# Nanobody substitutions against cytidylate kinase

The target, cytidylate kinase from Eubacteriales: MDKQVIITIGREYGSGGHVIAQDIAKRFNVPYYNRNLIEEVAKQNNFDTDNIKDYDESPRKYLFSRTVQGYSNSPEEILAGLQFDFIKEKAASGESFVIVGRCADYVLKDMDCVASFFIVADNEAKLQRTMETKQLSQRDAEATIKRHDRNRKTYYKDHTDMEWGNSKNYDMTINSTVLGFKKTADIIEDFVKTKFDL

The starting nanobody (VHH): QVQLQESGGGLVQAGGSLRLSCAASGSTSGINLMGWYRQAPGKEREFVAGIVRRSYTVYADSVKGRFTISRDNDTVYLQMNSLKPEDTAVYYCAAFEVDLETPKVLYDYWGQGTQVTVSS

The predicted pose of the binder on its target:
Amino acid sequence: MDKQVIITIGREYGSGGHVIAQDIAKRFNVPYYNRNLIEEVAKQNNFDTDNIKDYDESPRKYLFSRTVQGYSNSPEEILAGLQFDFIKEKAASGESFVIVGRCADYVLKDMDCVASFFIVADNEAKLQRTMETKQLSQRDAEATIKRHDRNRKTYYKDHTDMEWGNSKNYDMTINSTVLGFKKTADIIEDFVKTKFDL
Amino acid sequence: QVQLQESGGGLVQAGGSLRLSCAASGSTSGINLMGWYRQAPGKEREFVAGIVRRSYTVYADSVKGRFTISRDNDTVYLQMNSLKPEDTAVYYCAAFEVDLETPKVLYDYWGQGTQVTVSS
């Protein structure tokens, strides 16, 4: 890909958003980043540090280190800020990628190279998928969906002061039940290609 | 259950160095954030430095460039250089199990503290 393209995927629990996001990353031949962005970046830097002879040749700790005011920061705030810094650093490096969640649509909203999506699905489809993938009863699957979506809604509100899943926050909201995962990815791919004249 | 044991505190002159150690034992497989807090007399406990997993570091602005946190397995270290009288405090090791997606602290564990005194 000869210009930078970043694709952000928000999603309801059980909508297949992570499957669709992985498919899109494969289609564009770009990295896929999920909730463990910190761990993925650590793998890259740990490889380089094994061969360092002196401190001046090491990866810059500043790029993978966060400075905070000590009296006001909880572990949760520290970790969220670290993840936002990683997203910004990846975007600033000129890298193209697909990222799921982490308020990436908000964190990167002012960049010209971003296409943002939110994936919903019918309640019965989310329920059935959750029961099968997590080996849960219907009651436990319903509770799991509700808890995860509440947690995502709270996290997004806390960091963006916006409503999670509001269609105005994203370039496109799409229901994966209607077309299924593959054709949903087809539509998202076409939207991205159209937006950026690819 | 996780237990934390600190060592390495003591008395040092301004400009000196100390190295704190904190060994975690017990059910440590879920710990993904370890670090140090400190509390001076009459002050609130404040964050000093933390390490996520094995390599991502976070520092309070008051210690940046002087302190270095590192981790080897379940032991975390704090190298404290260019110490100032203002660094005098009880230093507490902390370990957290955090759900990185939310993120929310699920469990927290604390050491008993080790005194660091920096004389003028």

## The site

The site is mostly helical. The binder's CDR2 lies against target I38, V41 and L79 and pairs its backbone with the target strand R66–V68. CDR3 runs across target P75, E76 and Y155 toward a group of arginines.

All structures and outcomes here are computed predictions, assessed at the interface, rather than measurements. Numbering is sequential along each chain, not an antibody scheme. Substitutions are always in the binder, and each mutant is built on and compared with the parent, the best design so far.

## The CDR2 and CDR3 contacts

Introducing E101W+V105H sharply lowers predicted affinity. In the parent, E101 forms salt bridges with target R11, R35 and R152, while V105 rests on target P75 and E76. The mutant cannot be placed reliably. Lost charge pairing and added bulk are both plausible causes.

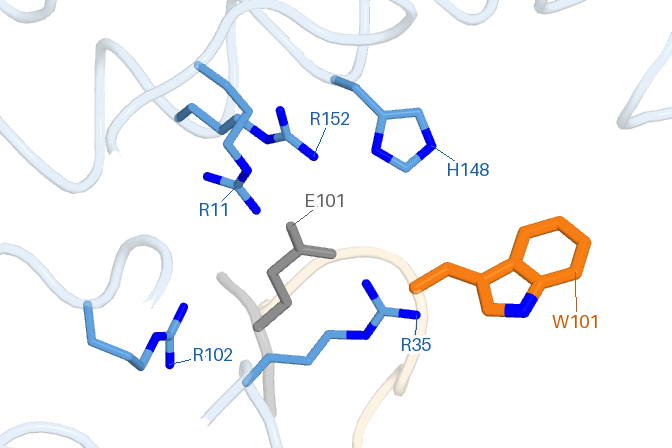
E101W (old side chain gray, new orange) is overlaid on the parent's pose near target R11, R35 and R152 (blue). The close-ups each come from a single predicted structure, whose polar contacts are dashed; some don't hold up in repeat predictions, and the text doesn't count them.

S55D+Y59R+K104R yields a binder predicted to match the parent, which stays. Y59's backbone hydrogen bonds to target R66 and V68 disappear, while positions 55 and 104 remain peripheral. The pose shifts: binder F47 leaves target V68 and P103 reaches target L79, which may partly compensate.

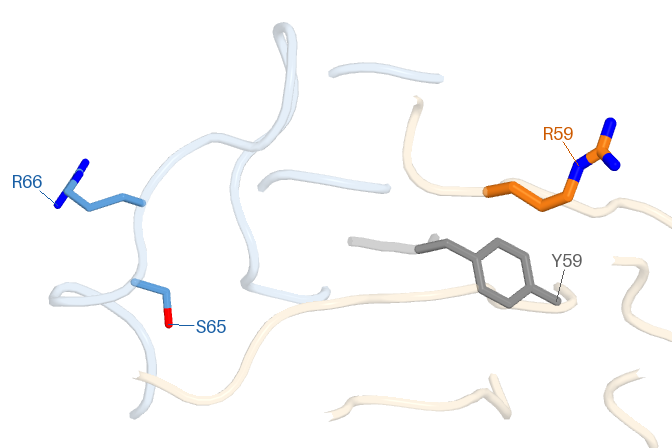
Y59R is shown with target S65 and R66.

The Y56P+V58A+F96S mutant is likely a far weaker binder, and has no dependable pose. The parent's Y56 covers a hydrophobic patch including target I38, V41 and L82; V58 meets target V68 and I78, and F96 meets target P75. Shrinking all of them probably removes too much nonpolar contact.

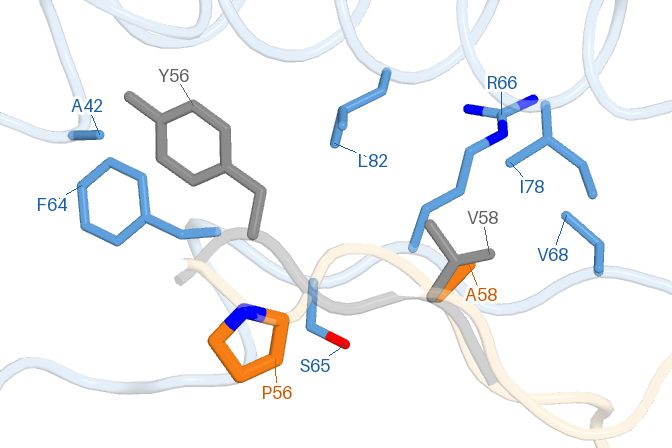
Y56P+V58A is overlaid on the parent's pose near target F64, V68, I78 and L82.

S55D+K104Y strongly disfavors binding in the prediction, leaving the pose uncertain. The parent's S55 only grazes target A42 and N46, and K104 only grazes target E76 and N151, so these contacts explain little. Since S55D was tolerated alongside K104R, losing the positive charge near target E76 is a possible cause.

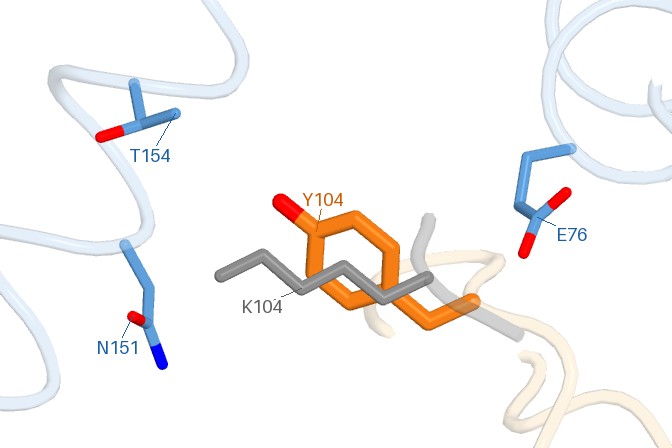
K104Y is shown with target E76, N151 and T154.

## The hydrophobic face and its edges

Introducing Y56L+Y59Q raises predicted affinity, and this mutant becomes the parent. L56 retains target I38 and V41 from the tyrosine's broader footprint, and Q59 keeps the backbone bond to target R66 but not V68. Binder R53 now lies against target E39, and P103 against target L79. The smaller leucine may let the loops settle more closely.

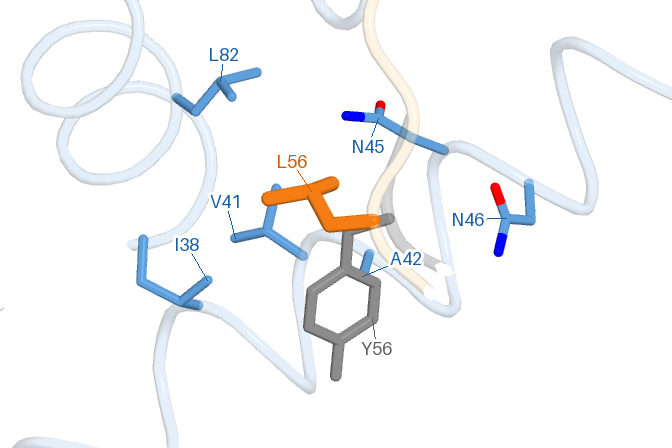
Y56L, with the old binder overlaid on the new pose, is shown near target I38, V41 and L82.

N32I yields a binder predicted to be tighter and is carried forward. This CDR1 asparagine had no stable contact, whereas isoleucine sits against target L79, probably helping to bury that nonpolar side chain. Binder R53 also gains target I38, while framework R45 loses a hydrogen bond to target N73.

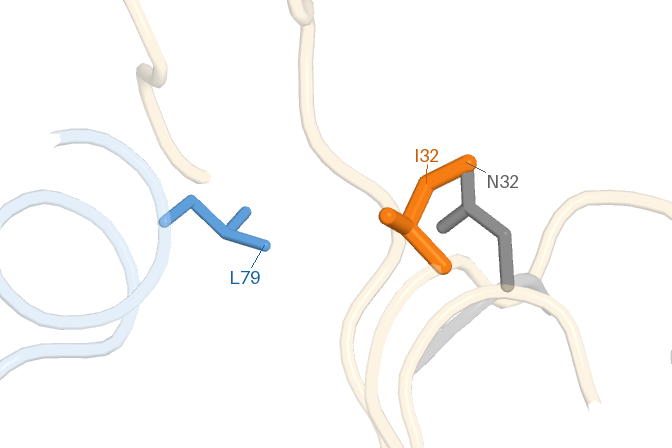
N32I, with the old binder overlaid on the new pose, is shown beside target L79.

The S55L+E101W+V105Y mutant is likely far weaker than the parent, with no reliable placement. S55 was marginal, but E101 paired with target R11 and R152, and V105 sat on target P75 and E76. Tryptophan at 101 again accompanies an aromatic at 105, so their effects cannot be separated.

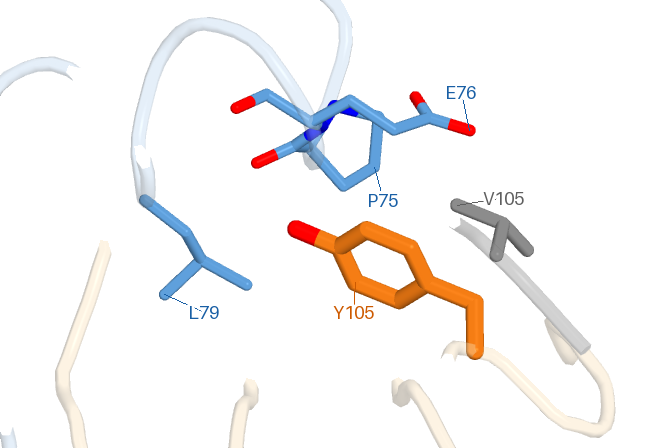
V105Y is overlaid on the parent's pose near target P75, E76 and L79.

The reversion Q59Y has a neutral predicted influence on binding, so Q59 stays. Glutamine only brushes the target strand in this parent; with tyrosine, the backbone bonds to target R66 and V68 return, although L56 loses target F64. The tie suggests that Y56L supplied the earlier gain.

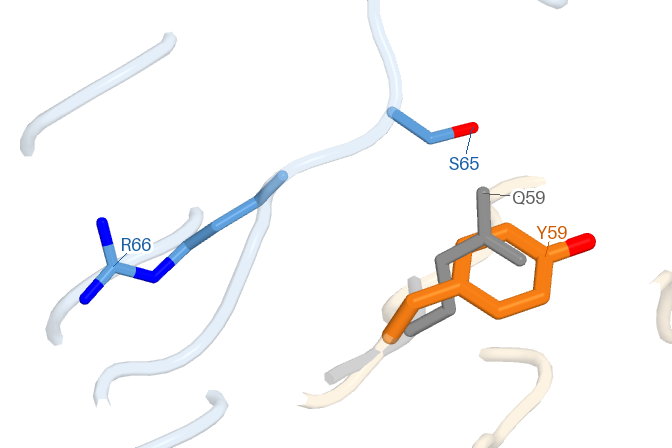
Q59Y is shown with target S65 and R66.

Introducing R54I leaves predicted affinity about the same and is not kept. Arginine only skims target T49, and isoleucine finds no lasting partner. Elsewhere, V58 gains target V68 and R53 loses target I38. Position 54 seems too peripheral for a hydrophobic side chain to help.

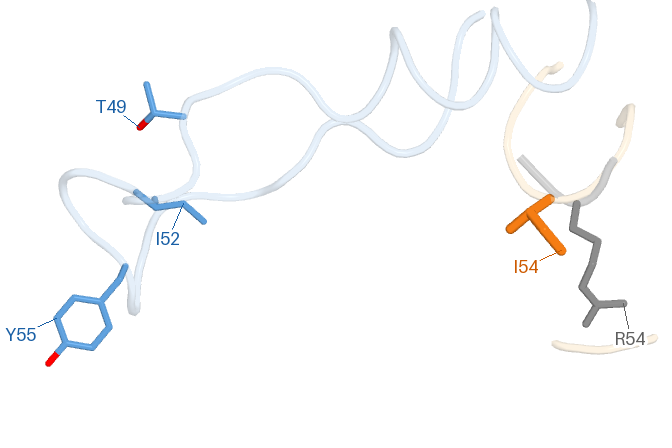
R54I is shown with target T49, I52 and Y55.

## The charged contacts

R53H+L100H yields a binder predicted to be equivalent to the parent, which is retained. H53 gives up the salt bridge to target E39 but lies against target I38, E39 and A42, so close packing may stand in for charge. H100 preserves the hydrogen bond to target R102, a backbone contact that need not depend on leucine.

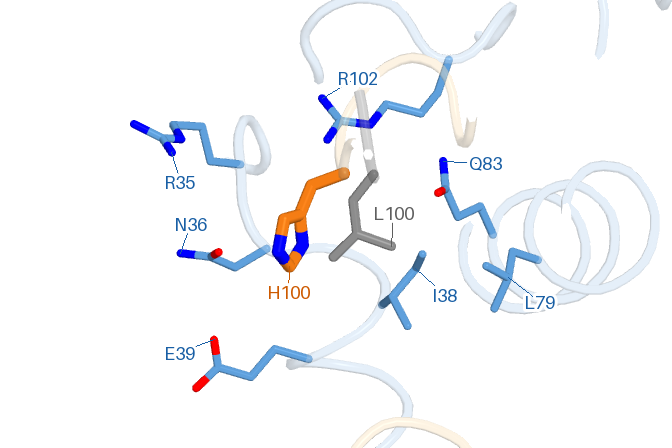
L100H is shown with target R35, E39 and R102, among others.

The E101A+P103A mutant is likely weaker than the parent. A101 keeps the backbone bond to target R102 but cannot form salt bridges with target R11 and R152. A103 makes only slight contact with target Y155, where proline rested. Either loss could matter, as could the loop flexibility that comes with removing proline.

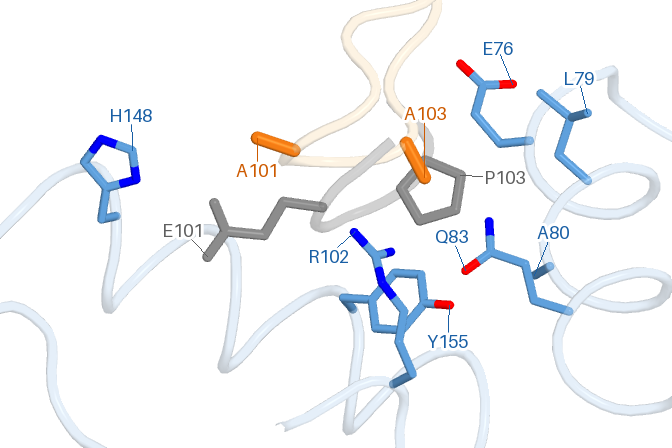
E101A+P103A is shown with target E76, R102, H148 and Y155.

L100S+E101Q disfavors binding in the model. Both positions lose their bonds to target R102, and Q101 merely brushes target R35 and H148, without the salt bridges. Binder V52 and R53 also leave target I38. Glutamine is close to glutamate in size but neutral, which points to charge as important here, though L100S is not excluded.

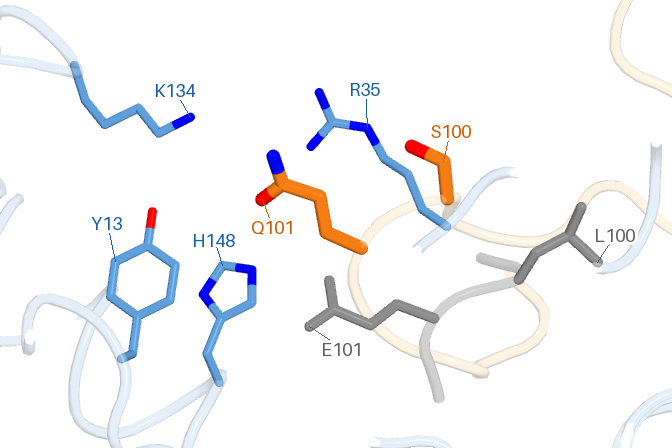
L100S+E101Q, with the old binder overlaid on the new pose, is shown near target R35 and H148.

## The target strand and the CDR3 loop

Introducing V58A+Q59A greatly lowers predicted affinity. V58 sat against target I78, but A58 meets target L82 in a shifted pose, and A59 loses glutamine's light contact with the strand. Binder I32 and V52 both come off target L79. Valine may help hold the whole hydrophobic face in position.

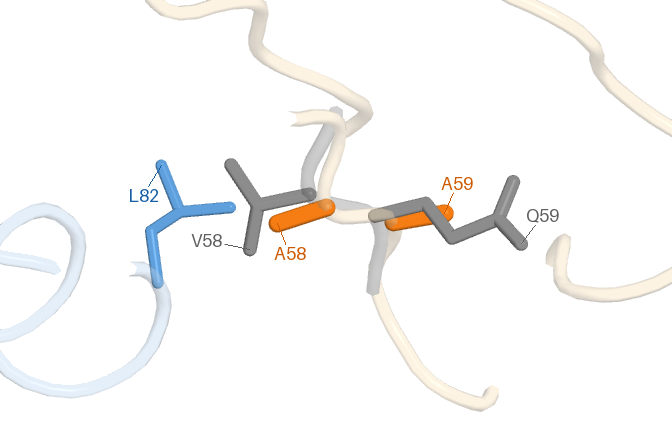
V58A+Q59A, with the old binder overlaid on the new pose, is shown near target L82.

S55D+T57P+P103L yields a binder predicted to be tighter, which becomes the parent. Where P103 rested on target Y155, leucine also reaches target E76, L79 and A80. T57 only grazed target F64; proline lies against it and forms a backbone bond with target R66. D55 stays marginal. E101 gains a hydrogen bond to target H148, while V58 loses target I78 and V105 loses target E76. Better filling at 103 and a stiffer CDR2 are plausible contributors, but neither is isolated.

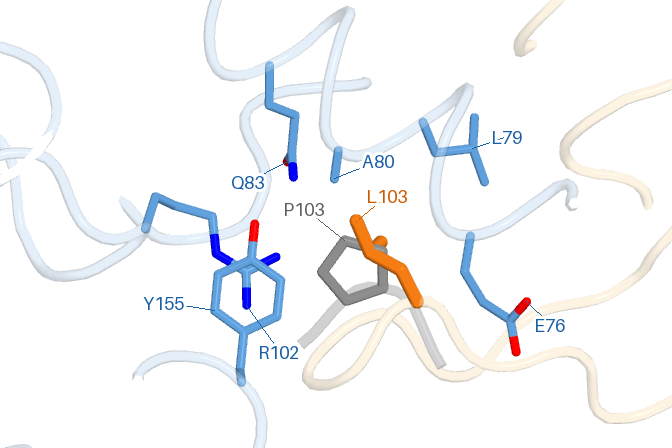
P103L is shown with target E76, L79, A80 and Y155.

The D99N+L100S mutant is likely tighter than the parent and is kept. The contacts do not explain why: N99 touches target N151 as lightly as aspartate did, S100 loses the backbone bond to target R102, and L56 leaves target L82. Serine's acceptability here strengthens the inference that E101Q caused the earlier decline.

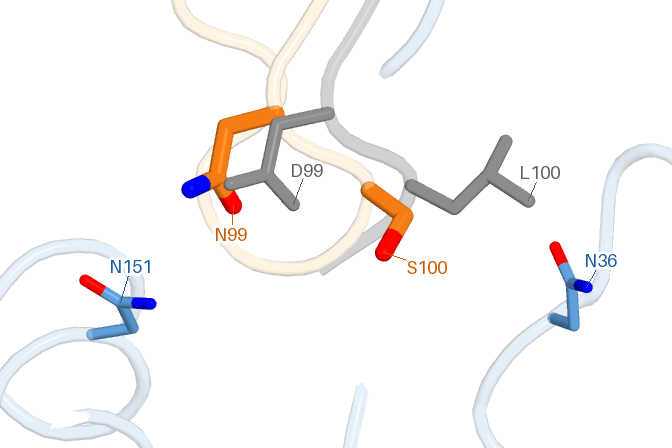
D99N+L100S is shown with target N36 and N151.

## The resulting design

The best design carries N32I+S55D+Y56L+T57P+Y59Q+D99N+L100S+P103L. It is predicted to bind far better than the starting nanobody, with a confidently modelled interface.

Its sequence: QVQLQESGGGLVQAGGSLRLSCAASGSTSGIILMGWYRQAPGKEREFVAGIVRRDLPVQADSVKGRFTISRDNDTVYLQMNSLKPEDTAVYYCAAFEVNSETLKVLYDYWGQGTQVTVSS

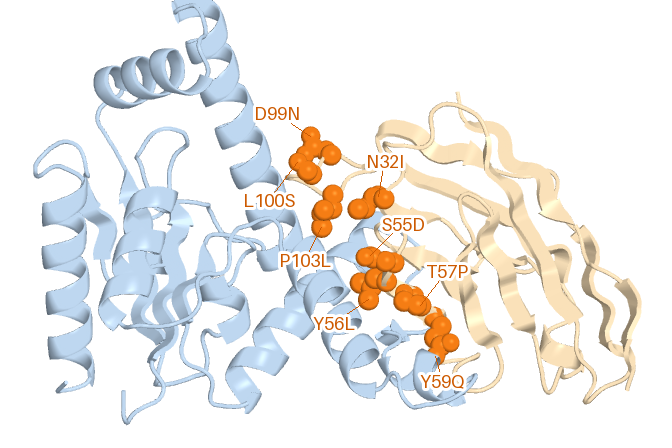
The final complex shows the target in pale blue, the binder in pale orange and the changed side chains as orange spheres.

## What the target wants

The predictions favor nonpolar cover over target P75 and L79. Binder I32, V52, V98 and L103 surround target L79, while L33, F96 and V105 cover target P75. Isoleucine at 32 is the gain shown by a single substitution. Leucine appears sufficient at 56, beside target V41, and valine is the safer choice at 58.

Along target R66–V68, the models favor backbone pairing from positions 57 and 59, with either glutamine or tyrosine at 59. In CDR3 they favor glutamate at 101, which in the final design forms a salt bridge with target R152 and hydrogen bonds with target R102, H148 and N151. A positive residue seems suited to 104, where lysine ends up paired with target E76 and D158. Positions 53, 54 and 100 appear more permissive.

The predictions argue against removing the charge at 101, aromatics at 104 or 105, and alanine at 58. Each was tried only alongside other substitutions, so these cautions remain inferences.